Client: The target is an acylphosphatase from Actinomycetota.

Its sequence: MRRVGVVVRGTVQGVGYRFSLRVVAERAGVSGWVRNRADGSVEAELQGAPSAVDTVLAWMAEGPPGARVDSRDVTDLQPEGTQGFEVR

The starting minibinder: MSEEEREEDERLIRSIKLFLMMVEDFQRRVREGADLREIEIAFEQIEESAPYILRELRRIRRRRAQQ

The two are predicted to dock like this:
Amino acid sequence: MRRVGVVVRGTVQGVGYRFSLRVVAERAGVSGWVRNRADGSVEAELQGAPSAVDTVLAWMAEGPPGARVDSRDVTDLQPEGTQGFEVR
Amino acid sequence: MSEEEREEDERLIRSIKLFLMMVEDFQRRVREGADLREIEIAFEQIEESAPYILRELRRIRRRRAQQ
């Protein structure tokens, strides 16, 4: 199990990023959550098999149509008992 | 049609498809009886994305009108 916190910055709100991330995460078997921050960034936590988490992280660098990702900050976290992927 | 115009059209189509997916997700959550907070969040994502699509349409119209 690998758990990470992720903050993406750029043109990432108002382009369907949260919805798209949920679709990608669910397909990869990654649990966690995503939300919009007041500063315009998108914050998420991802947990799953290391290769599945890497797959979702790779997608997060590109995002959905209309997104422009200028930076992606990743922080390792301690794994915990979570299931499913939630948009907040 | 120019390469730039084709690329613009393709991006717009993909944005519309994503918008439709969000609308379908909203409908599904209502139909399945999701709790109201979950339904509100699903609609909020739709509401957020509509202004982006409209701004893109207006930008394209203005640029093509200058030609």

Consultant: All the structures and binding outcomes here are computational estimates, and none has been measured.

Client: What does Arg14→Val do in the binder's first helix?

Consultant: Predicted binding is about the same, so the starting design remains the baseline. Arginine only grazes target Pro65, whereas valine rests against it. Binder Arg37 also gains a salt bridge to target Glu86, but these additions bring no clear benefit.

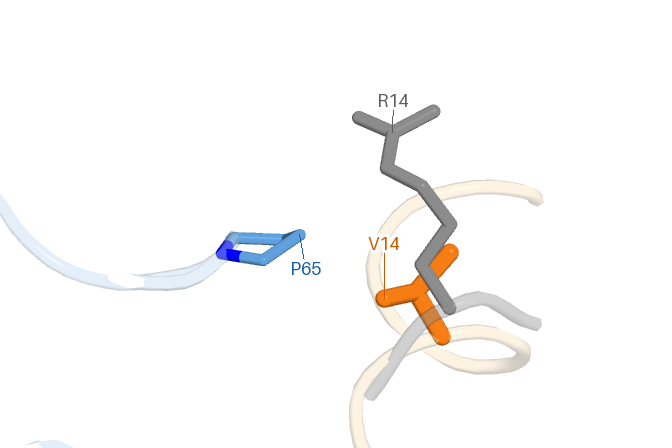
Arg14→Val beside target Pro65, with the old side chain gray, the new one orange and the target blue. These views use one predicted model apiece and draw its polar contacts as dashes; the text goes by what most predictions agree on, which may be fewer bonds.

Client: And Ser49→Thr, in the second helix?

Consultant: That variant is predicted to bind far better and becomes the baseline. Serine hardly reaches target Gly14, while threonine packs against target Val15, and binder Glu48 now settles onto that glycine. Threonine keeps the hydroxyl and adds a methyl group, which probably improves the fit against this target loop.

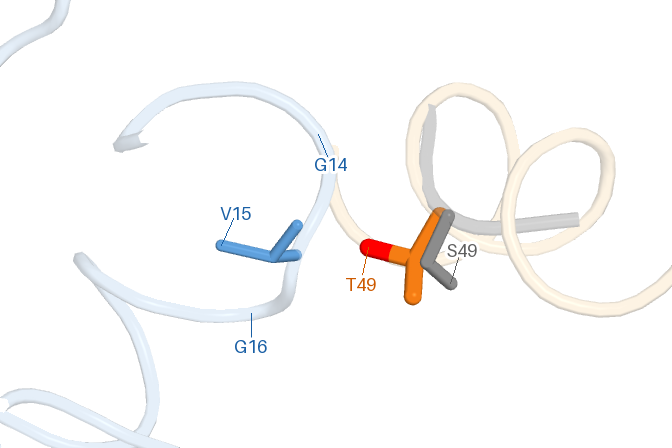
Ser49→Thr with target Gly14, Val15 and Gly16.

Client: With Thr49 in place, how does Glu48→Leu fare?

Consultant: It is computed to be strongly unfavorable. Glutamate lies against target Gly14, forms a salt bridge with target Arg18 and hydrogen-bonds to target Asn36. Leucine can make neither polar interaction and only brushes target Val15 and Gly16, with the binder docked differently.

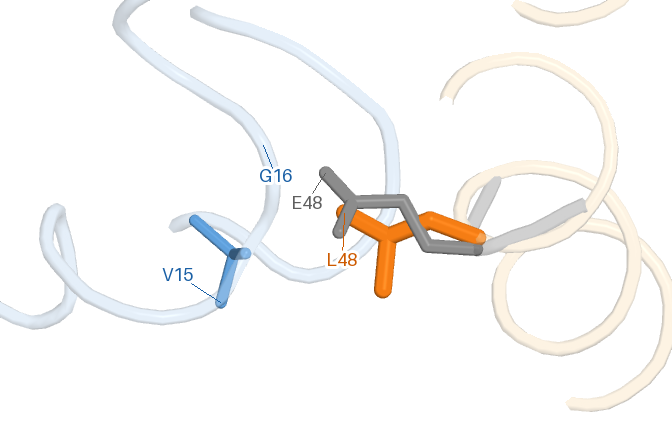
Glu48→Leu near target Val15 and Gly16, with the old binder overlaid on the new pose.

Client: What about Glu48→Gln?

Consultant: Predicted binding is far worse. Glutamine has a similar shape but no charge, suggesting that the salt bridge matters. It merely skims target Gly14 and Gly16. The binder shifts, its Leu18 and Met21 leaving target Phe19 for target Ser20 and Arg27, respectively.

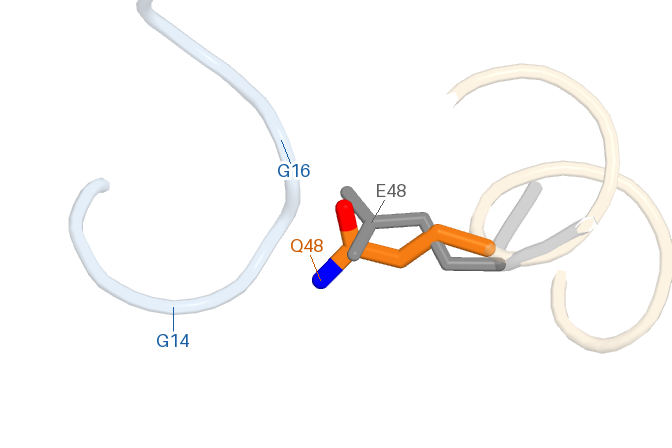
Glu48→Gln near target Gly14 and Gly16, with the old binder overlaid on the new pose.

Client: Back in the first helix, what comes of Asp25→Val?

Consultant: The swap is computed to be highly unfavorable. Aspartate sits against target Phe19 and pairs with the positive charge of target Arg22. Valine lacks the negative charge, which may explain the loss, but the variant cannot be placed reliably on the target, so its contacts are unknown.

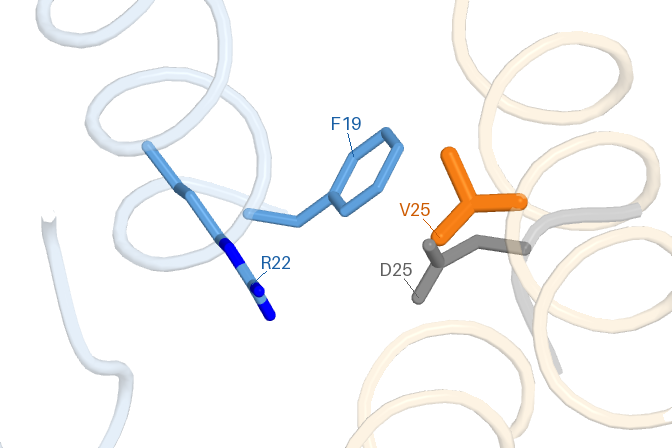
Asp25→Val with target Phe19 and Arg22.

Client: How does Glu48→Ala compare with the baseline?

Consultant: It is predicted to bind much worse. The short alanine gives up glutamate's links to target Arg18 and Asn36 and finds no lasting partner. The binder slides, and its Met21 moves from target Phe19 to target Val23 and Val24.

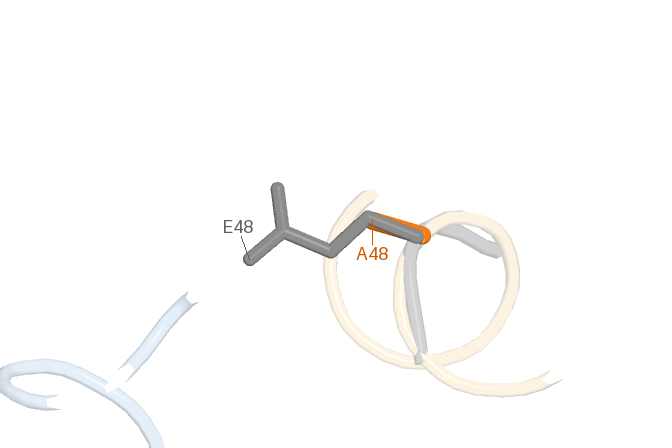
Glu48→Ala, with the old binder overlaid on the new pose and no target residue close enough to draw.

Client: And Thr49→Gln?

Consultant: This one is computed to be unfavorable, so Thr49 stays. Glutamine still touches target Val15, but binder Glu48 loses its packing against target Gly14. Since serine also lacks that neighboring contact, threonine's compact, branched shape may suit the loop better than a smaller or longer side chain.

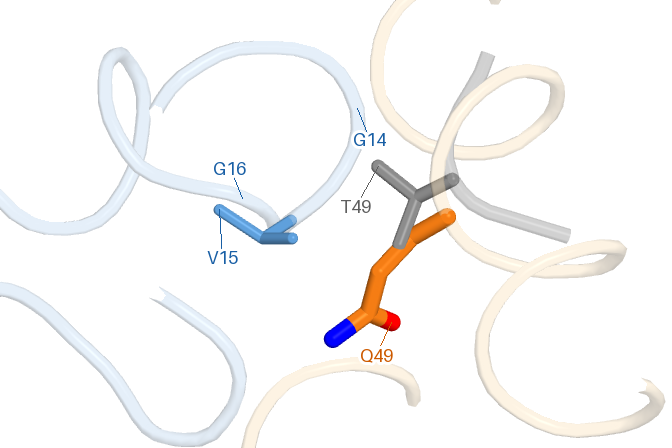
Thr49→Gln with target Gly14, Val15 and Gly16.

Client: What happens with Gln45→Ala, also in the second helix?

Consultant: Predicted binding becomes far worse. Glutamine lies against target Arg18 and Phe19 and hydrogen-bonds to the latter's backbone. Alanine retains only packing on the phenylalanine, and the binder takes a different position. The longer polar side chain probably helps fix it against this target helix.

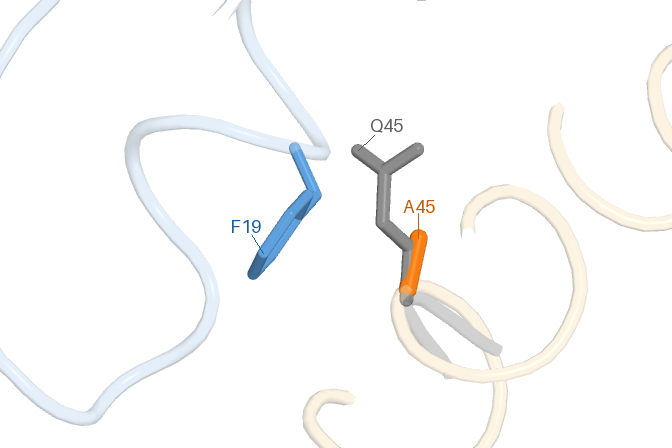
Gln45→Ala beside target Phe19, with the old binder overlaid on the new pose.

Client: What about Tyr52→Pro?

Consultant: It is computed to be very unfavorable. Tyrosine spans target Val15 and Gly66, in two separate loops, while the proline variant has no trustworthy docking arrangement. Proline removes the aromatic surface and may also distort the binder's second helix, and this swap cannot separate those effects.

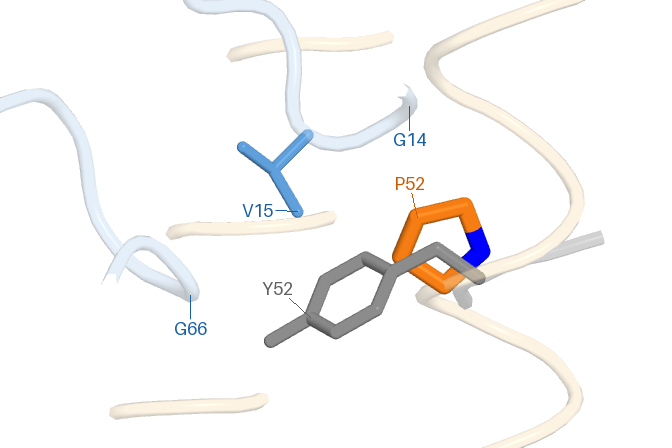
Tyr52→Pro near target Gly14, Val15 and Gly66, with the variant overlaid on the earlier design's pose.

Client: How does Arg14→Lys turn out?

Consultant: It is computed to be roughly neutral, and the baseline keeps arginine. In this background, both residues rest against target Pro65. Together with the earlier valine variant, that suggests a fairly tolerant position.

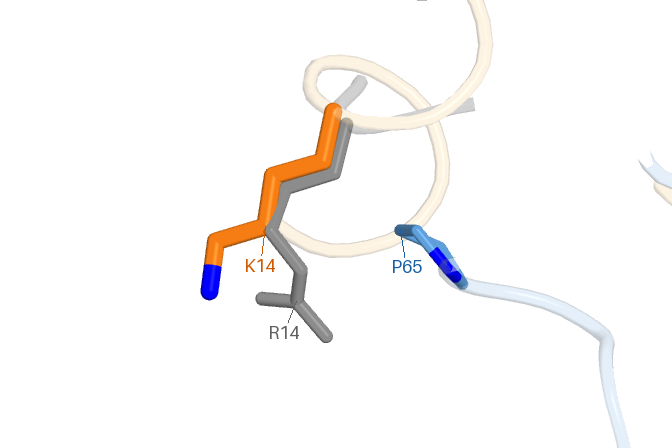
Arg14→Lys beside target Pro65.

Client: And Glu48→Asn?

Consultant: The variant is predicted to bind far worse. Asparagine is shorter than glutamate and uncharged, and it holds none of the old contacts. Binder Glu24 gains a salt bridge to target Arg27 in a shifted arrangement, but binder Leu18 and Met21 come off target Phe19.

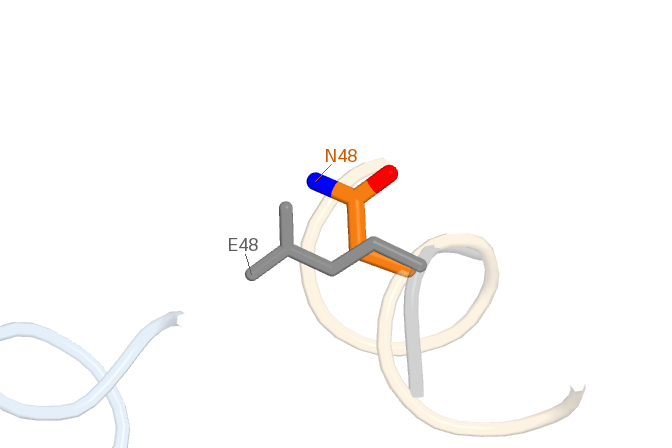
Glu48→Asn, with the old binder overlaid on the new pose and no target residue close enough to draw.

Client: What does Glu48→Tyr give?

Consultant: Much worse predicted binding. Tyrosine hydrogen-bonds to the backbone of target Gly14 and packs against target Val15 and Gly16. Those contacts apparently cannot replace glutamate's links to target Arg18 and Asn36, and binder Leu18 and Met21 again slip away from target Phe19.

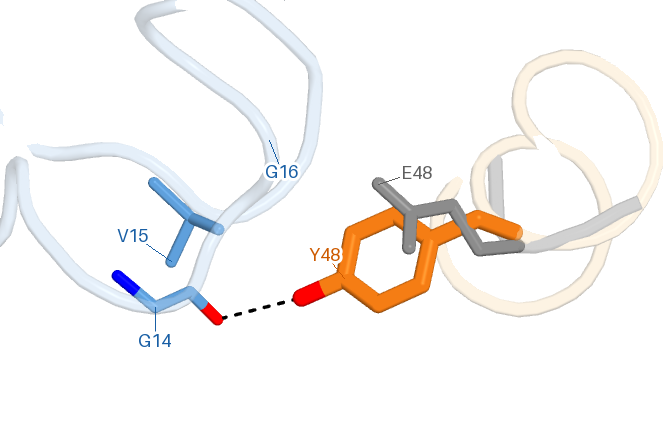
Glu48→Tyr near target Gly14, Val15 and Gly16, with the old binder overlaid on the new pose.

Client: How about Glu48→Ser?

Consultant: That is computed to be strongly unfavorable. Serine keeps no stable hold on the target, and the binder shifts, pairing its Arg14 with target Glu62 while losing packing on target Phe19. Every replacement for Glu48 removes the charge and alters the docking, so its pairing with target Arg18 probably anchors the binder.

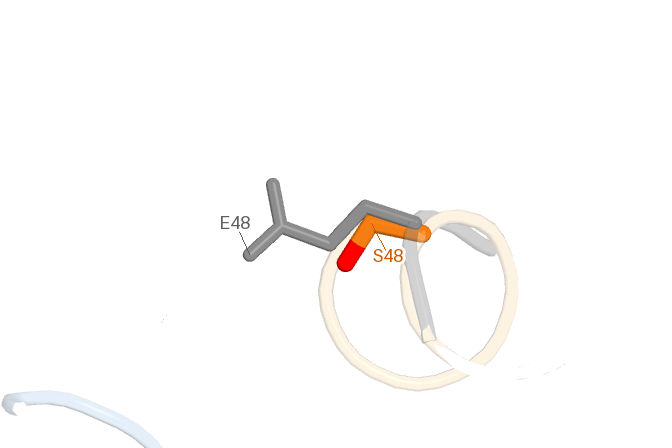
Glu48→Ser, with the old binder overlaid on the new pose and no target residue close enough to draw.

Client: What is the effect of Lys17→Ile, in the first helix?

Consultant: It is predicted to bind better, so Ile17 joins Thr49 in the baseline. Neither lysine nor isoleucine consistently touches the target here, although binder Thr49 gains packing against target Gly14. The benefit may be indirect, and the contacts do not show how it arises.

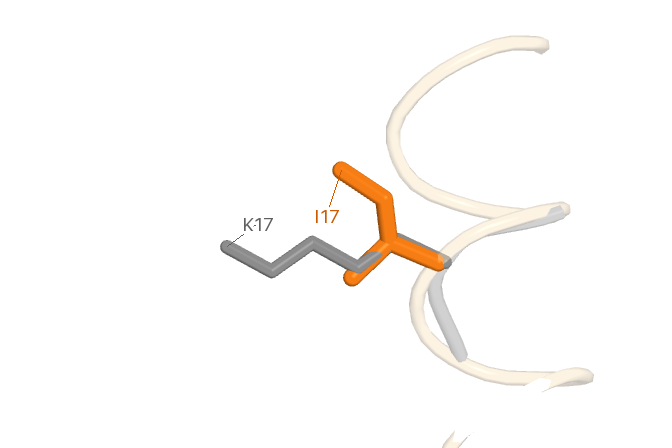
Lys17→Ile, with no target residue close enough to draw.

Client: On that baseline, what does Arg29→Lys do?

Consultant: Predicted binding is essentially unchanged, and Arg29 stays. Both residues put a positive charge from the first helix near target Arg22, so any repulsion presumably persists.

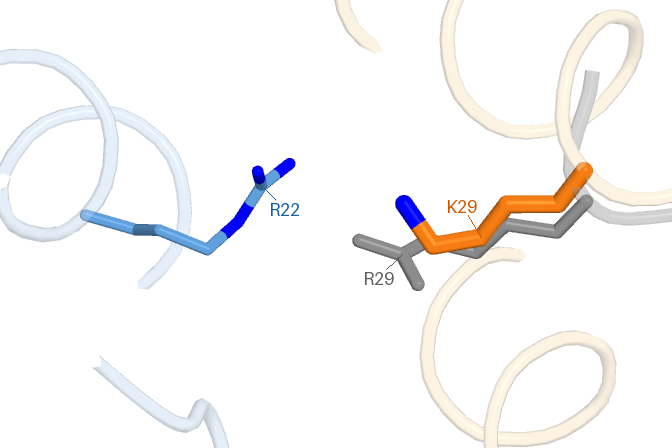
Arg29→Lys beside target Arg22.

Client: And Pro51→Ala, in the second helix?

Consultant: The swap is computed to be unfavorable. Neither residue has a lasting target contact, but their neighbors change. Binder Glu48 loses its hydrogen bonds to target Asn36 and the target Gly14 backbone. Binder Thr49 trades packing on that glycine for a hydrogen bond to the target Gly16 backbone. Although alanine usually suits helices better, proline may shape this stretch in a way that positions those neighbors.

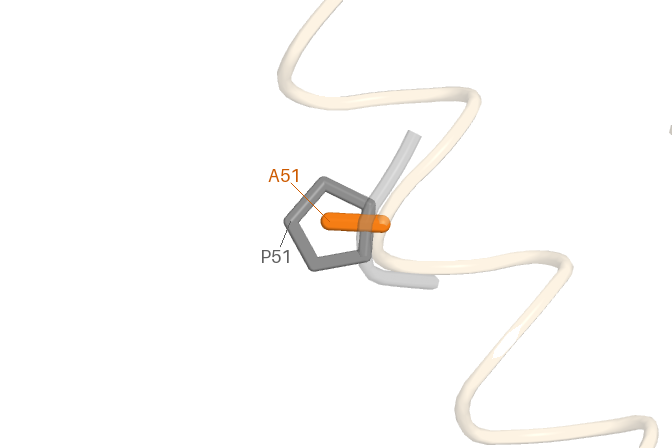
Pro51→Ala, with no target residue close enough to draw.

Client: Which design comes out best overall?

Consultant: The one carrying Lys17→Ile/Ser49→Thr, which is predicted to bind far better than the starting design, with a confidently modelled interface.

Its sequence: MSEEEREEDERLIRSIILFLMMVEDFQRRVREGADLREIEIAFEQIEETAPYILRELRRIRRRRAQQ

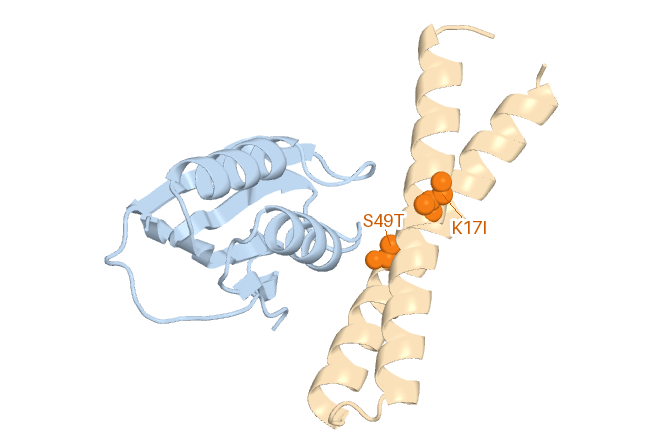
The whole final complex, with the target pale blue, the binder pale orange, and binder Ile17 and Thr49 as orange spheres.

Client: What does this target want from a binder?

Consultant: The predictions favor a closely fitted second helix. Binder position 48 wants glutamate, reaching target Arg18, Asn36 and Gly14, and position 49 wants a compact threonine against target Gly14 and Val15. On either side, binder Gln45 supplies a hydrogen bond to the target Phe19 backbone, and binder Tyr52 lays an aromatic ring across target Val15 and Gly66.

In the first helix, the better-predicted designs surround target Phe19 with the binder's hydrophobic Leu18, Met21 and Met22, though no swap tests those directly. Binder Asp25 is favored over valine, but its salt bridge to target Arg22 is absent from the final model, so charge may not be the whole reason. Away from direct contact, the predictions prefer binder Ile17 and Pro51, while positions 14 and 29 tolerate the swaps tried.

They argue against removing the binder's charge at 48, trimming 45 to alanine, using serine or glutamine at 49, or putting proline at 52. New contacts gained by sliding the first helix off target Phe19 are not predicted to make up for what is lost.